The binder covered a largely hydrophobic surface of β-strands, bordered by loops and helices, on an AAA family ATPase from Shewanella. Nothing described here was measured: both the structures and the effects of the edits were computed.

Target sequence, possibly a single domain of the protein: MLNRFSGNSLFILDEPEASLSPTRQMTFMATINQLIQKNSQFIIATHSPILLSYPNSTIYRVSEDGFNLINYEETDAYQITQAFLKNPNRMFRELFK

Starting 63-residue minibinder: EIILINSKKGKFKLSKEQIIKSAKESFKDTISKSMAKPFVEVLKVLYNDEEVIKAVIKLADEK

Predicted starting complex, target first:
């Protein structure tokens, strides 16, 4: 009836994190893990460094120049977020020149 | 734009019909027009099935 998430499903999602706090994004990842264990697959378009960190996932960078397999640490989301968390004042100095 | 693919190994088995149905629903209601082509490319890599590929290309073209 409403158990269309009983497993054996393909989920295609476009920026599902758009209205979610970081904590809710972590909860969403736990839900993904539960469904993955029930024979499900996810294809997610996202800019979230939290979702992109999902273990054992595959990441493609999509650009006008093509479609490339990249590592998590190569994503703009990771690079920019990590730089801000390490030293936000340094980032502000570059942004506000 | 970055697409994350989560796949489960082991007991995973989806019919071509289910894959195409999920794609139809997503392209209609969930996926933005600009993301249709990237999602087609990911689906081609993930399933590598001529029938699935033809269906998803058609869906993207109609969007």
């Amino acid at each position: 009836m409403l158990n269309r998430f009983s497993g054996n499903s393909l989920f295609i999602l476009d920026e599902p994190e758009a209205s979610l706090s970081p904590t809710r994004q972590m909860t969403f990842m736990a839900t993904i893990n539960q469904l993955i264990q029930k024979n499900s697959q996810f294809i997610i378009a996202t800019h979230s460094p939290i979702l992109l960190s999902y273990p054992n996932s595959t990441i493609y960078r999509v650009s006008e120049d093509g479609f490339n397999l990249i590592n998590y640490e190569e994503t703009d989301a990771y690079q920019i977020t990590q730089a801000f968390l390490k030293n936000p004042n340094r980032m502000f100095r570059e942004l506000f020149k | 734009e970055i697409i994350l693919i989560n796949s489960k190994k082991g007991k995973f088995k989806l019919s071509k019909e289910q894959i195409i149905k999920s794609a139809k629903e997503s392209f209609k209601d969930t996926i933005s027009k600009s993301m249709a082509k990237p999602f087609v490319e990911v689906l081609k890599v993930l399933y590598n099935d001529e029938e699935v590929i033809k269906a998803v290309i058609k869906l993207a073209d109609e969007k």

At the outset, the binder's first strand lay against target I44 and T58, and its first helix against target L10 and I12. Its second helix reached across target I12, I43, A45 and F67. Each mutant was made from the best design so far, the incumbent, and compared with it.

## Mutant 1: S7I

S7I was predicted to bind far more tightly and became the incumbent. Serine, in the binder's first strand, had only grazed target Q41. Isoleucine nestled against target I32, I36 and Y54, and its backbone hydrogen-bonded to that of target F42. Binder I2 and I3 also gained backbone pairing with target V62 and T46. A hydrophobic anchor probably helped settle the whole strand.

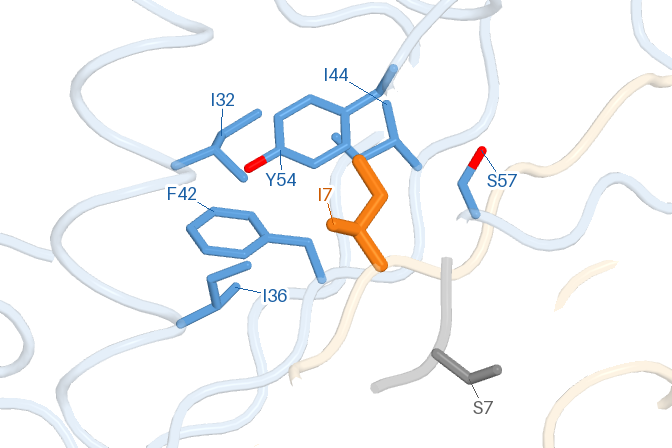
S7I beside target I32, I36, F42 and Y54, with the old side chain gray, the new one orange and target residues blue. Throughout, dashed lines are the polar contacts of just the one model drawn; a bond that most other predictions lack is treated as absent in the text.

## Mutant 2: I7G/E25K

By the model, I7G/E25K was far less likely to bind. Glycine gave up the hydrophobic packing and paired with target S40 instead of F42, and the binder shifted. In the first helix, lysine lost the salt bridge that glutamate had made with target R4. Either edit could have contributed.

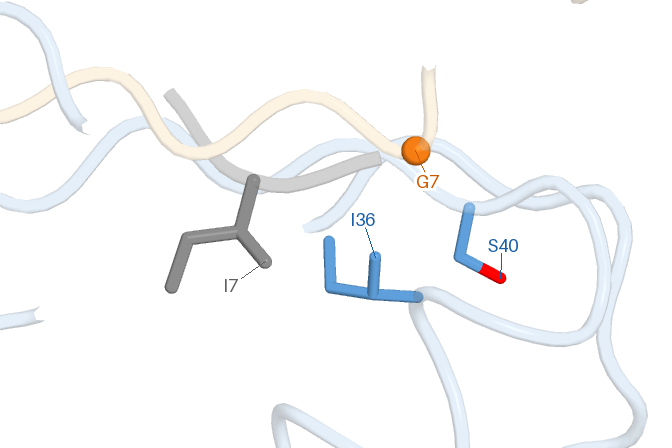
I7G near target I36 and S40, with the old binder laid onto the new pose.

## Mutant 3: I7K/F12L

I7K/F12L was predicted to bind much more weakly. Binder K7 merely brushed target I36 and Q41, the pose moved, and backbone bonds to target F42, T46 and V62 disappeared. In the binder's loop, L12 retained contact with target N39 and S40. A charge seemed ill suited to the nonpolar site around binder position 7, although this mutant alone could not separate the edits.

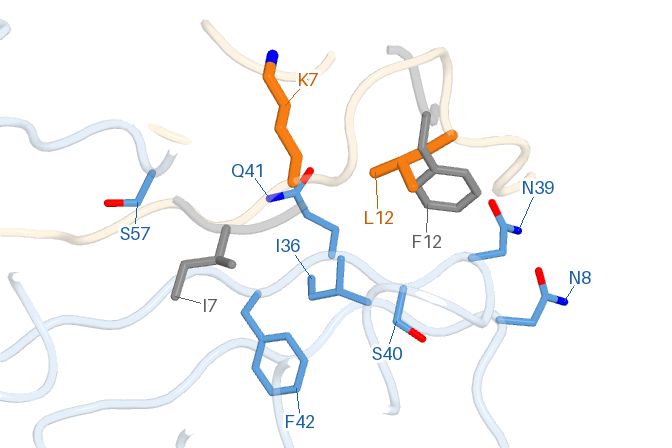
I7K/F12L with target I36, N39, S40, Q41 and F42.

## Mutant 4: F39R

F39R made binding far less likely in the model. From the second helix, phenylalanine had covered target I12, D14, I43 and A45, whereas arginine reached only I12. No salt bridge to target D14 appeared, suggesting that this patch called for a broad nonpolar face despite its acidic neighbor.

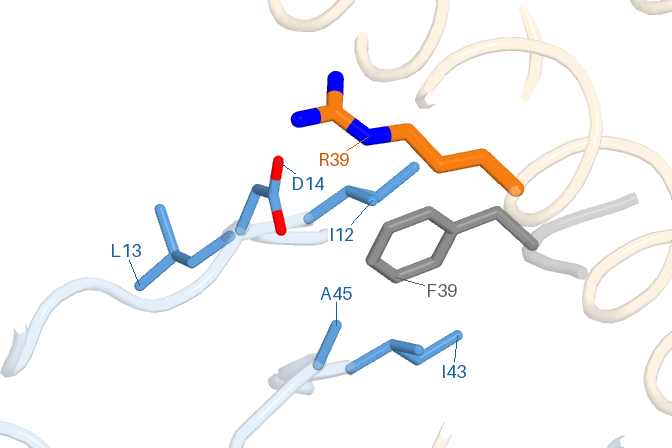
F39R among target I12, D14, I43 and A45.

## Mutant 5: L46G

Predicted binding was weaker with L46G. Leucine, farther along the second helix, had rested on target I43 and Y60, but glycine held no lasting contact. Uncovering those side chains probably mattered, and glycine's flexibility may also have loosened the helix.

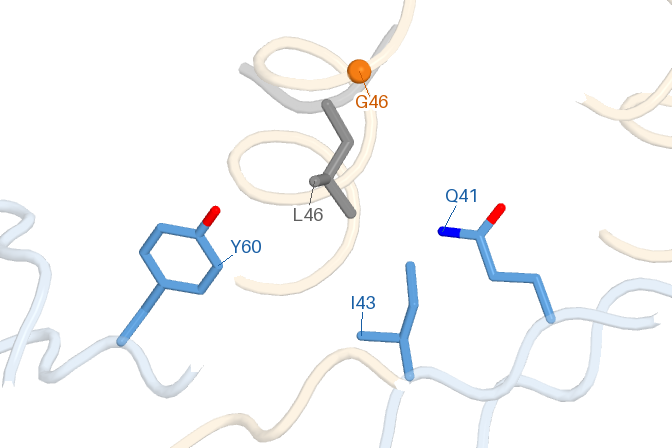
L46G beside target Q41, I43 and Y60.

## Mutant 6: I7Y

I7Y was much less likely to bind, according to the model. Tyrosine kept isoleucine's partners, added packing against target F42, I44 and S57, and hydrogen-bonded to the backbone of target L51. Although binder E25 lost its salt bridge to target R4, the contacts did not readily explain so large a decline. The ring may have been too bulky to fit without strain.

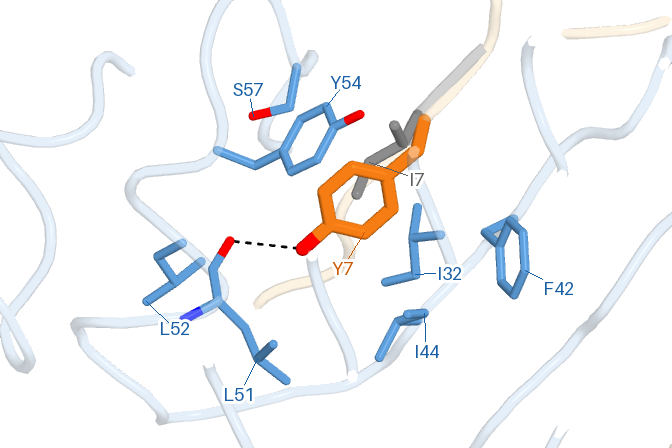
I7Y among target I32, F42, I44, L51, Y54 and S57.

## Mutant 7: L43K

The model made L43K far less likely to bind. Leucine in the second helix had leaned on target I12. The mutant could not be placed reliably on the target, so its contacts were unknown. A charge here may have disrupted either the hydrophobic interface or the binder's own core.

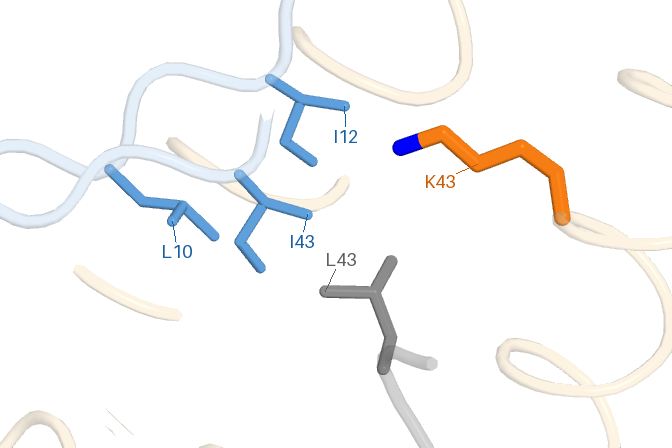
L43K laid onto the earlier design's pose, near target L10, I12 and I43.

## Mutant 8: V45G/Y47M

Much weaker binding was predicted for V45G/Y47M. Binder V45 had touched target F67, while binder Y47 had lain against target L10 and hydrogen-bonded to Q41. Neither replacement in the second helix held a stable contact. Glycine offered no side chain and methionine no ring or hydroxyl, but their shares of the loss were unresolved.

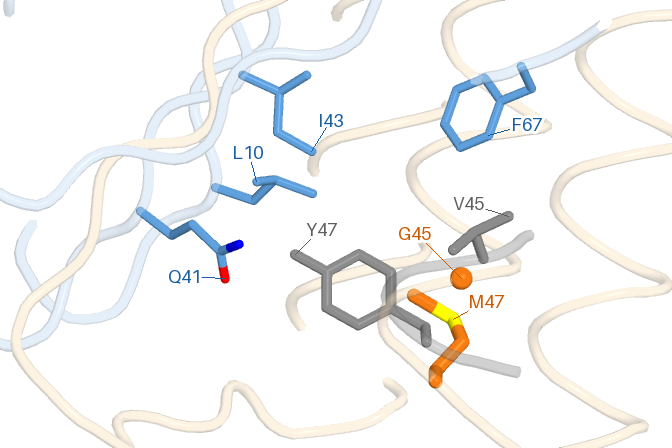
V45G/Y47M with target L10, Q41, I43 and F67.

## Mutant 9: F12L

F12L alone left predicted binding about the same, and the incumbent stayed. Like phenylalanine, leucine met target loop residues N39 and S40, and it also reached Q41. This tolerance pointed to I7K as the main liability in mutant 3.

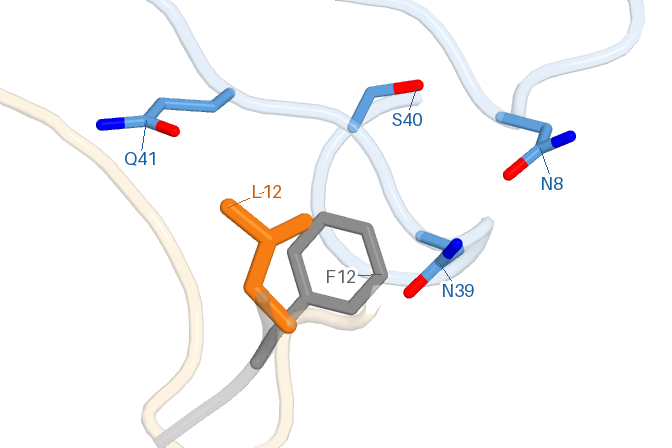
F12L beside target N39, S40 and Q41.

## Mutant 10: E1M/F12L

By the model, E1M/F12L was about as likely to bind as the incumbent, and it was not kept. Methionine at the binder's N terminus preserved contact with target R61 and removed a negative charge near target D76. Binder L12 behaved as before. Any repulsion at this end of the chain apparently cost little.

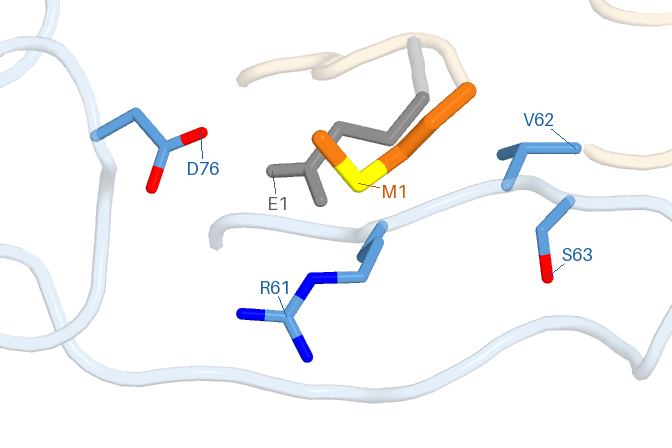
E1M near target R61, V62, S63 and D76.

## Mutant 11: L4V

L4V was predicted to bind more tightly, and it joined S7I in the incumbent. Both leucine and valine, in the first strand, touched target A45 and paired with the backbone of target Y60. Elsewhere, contacts were both gained and lost, giving no clear explanation. Valine's branching near the backbone favors β-strands and may have steadied this one.

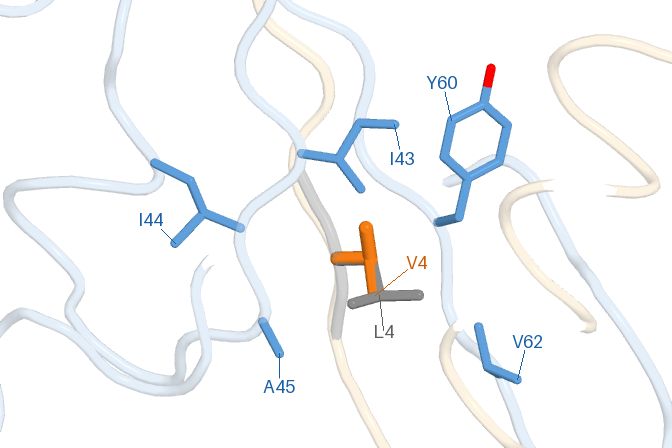
L4V beside target A45, Y60 and V62.

## Mutant 12: L46M

L46M brought no appreciable change in predicted binding and was set aside. Methionine covered target I43 and Y60 as leucine had. Compared with the glycine mutant, this suggested that nonpolar bulk mattered more here than one exact shape.

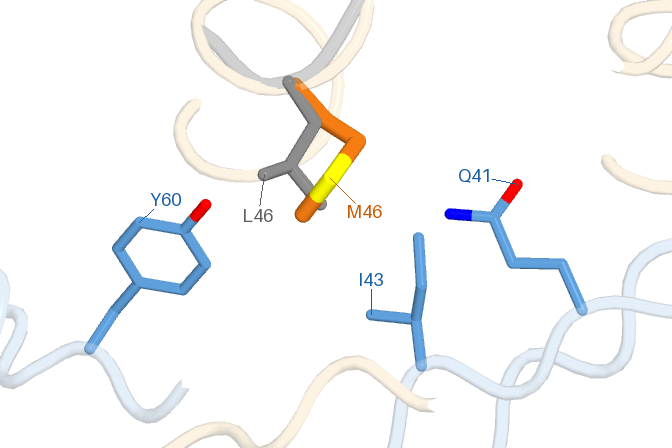
L46M with target Q41, I43 and Y60.

## Mutant 13: S26Y

With S26Y, the binder was predicted to bind far more weakly. Serine in the first helix had touched target I12 and hydrogen-bonded to target R4. Tyrosine kept only the I12 contact, and binder F39 lost touch with target D14. The site probably had too little room for a ring.

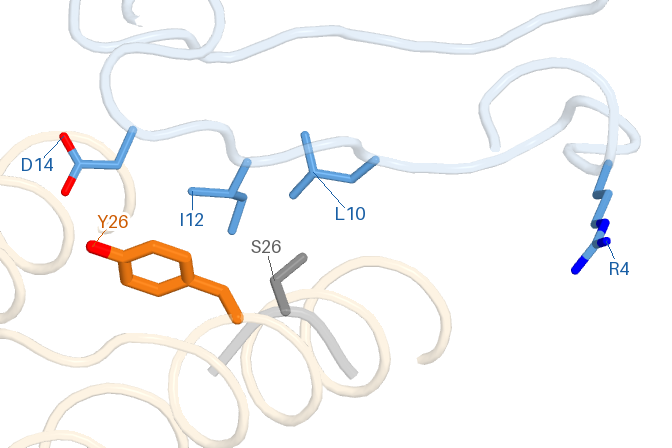
S26Y among target R4, L10, I12 and D14.

## Mutant 14: F39V

F39V lowered the modelled likelihood of binding. Valine scarcely reached target I12 and lost D14, I43 and A45 altogether. The setback was milder than arginine's had been against the earlier incumbent, consistent with a need for both hydrophobicity and size.

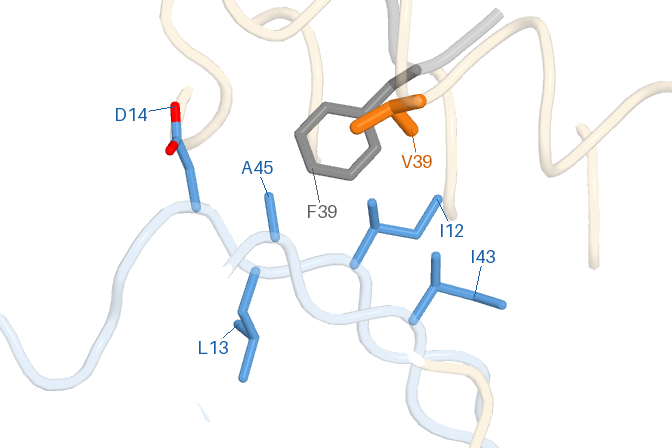
F39V near target I12, D14, I43 and A45.

## Mutant 15: V45A

V45A was predicted to bind about as tightly as the incumbent and was not carried forward. Alanine still met target F67, which binder L46 now touched too. A methyl group apparently sufficed, though this did not show that glycine had been harmless in mutant 8.

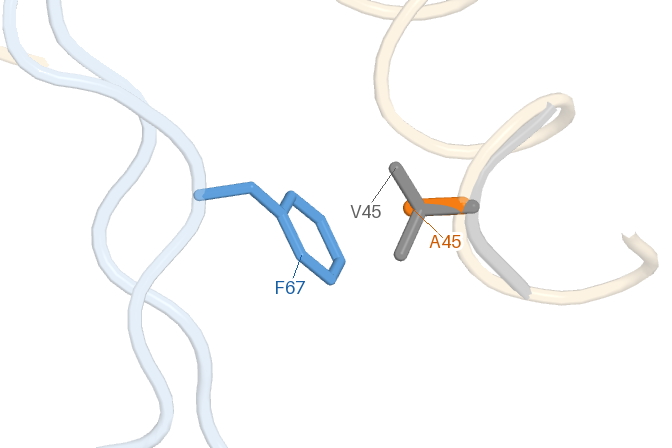
V45A beside target F67.

## Mutant 16: S22N/L46I

Tighter binding was predicted for S22N/L46I, which became the incumbent. In the first helix, asparagine kept serine's packing against target L10 and the hydrogen bond to its backbone, while extending to target S9. Isoleucine retained leucine's partners, target I43 and Y60. The gain could have come from the longer polar side chain, a better nonpolar fit, or both.

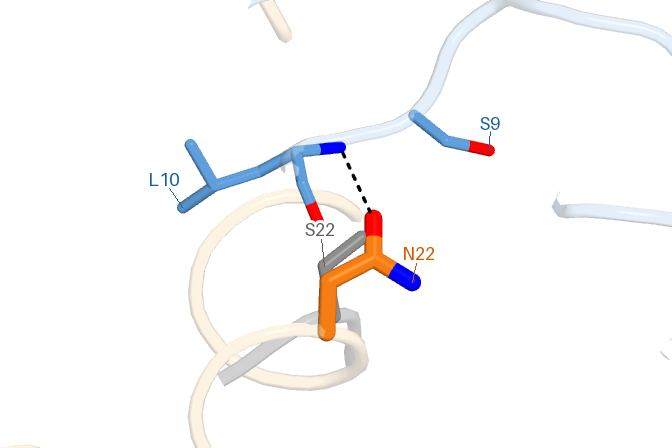
S22N beside target S9 and L10.

## What the predictions favored

The best design overall carried L4V/S7I/S22N/L46I and was predicted to bind far more tightly than the starting design, with a confidently modelled interface.

Final sequence: EIIVINIKKGKFKLSKEQIIKNAKESFKDTISKSMAKPFVEVLKVIYNDEEVIKAVIKLADEK

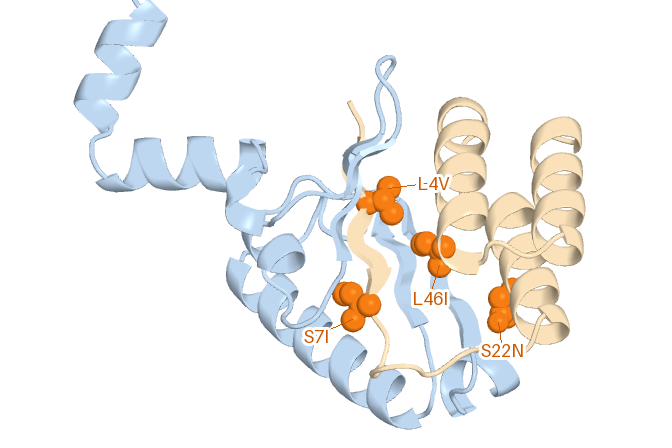
The final complex, with the target pale blue, the binder pale orange and side chains that differ from the start as orange spheres.

The predictions favored a binder strand paired with the target's backbone, with valine at position 4 and isoleucine at position 7 to fill the site formed by target I32, I36 and Y54. On the binder's second helix, they favored phenylalanine at 39, leucine at 43 and a sizeable nonpolar residue at 46, together covering target I12, I43, A45 and Y60. The first helix did best with compact polar residues at 22 and 26. Binder E25 and Y47, partners of target R4 and Q41, seemed worth keeping, although neither was edited alone.

Binder positions 1, 12 and 45 tolerated methionine, leucine and alanine, respectively. The choices to avoid, by the model, were positive charges at 7, 39 or 43, tyrosine at 7 or 26, and side chains too small to reach the hydrophobic surface from 7, 39 or 46.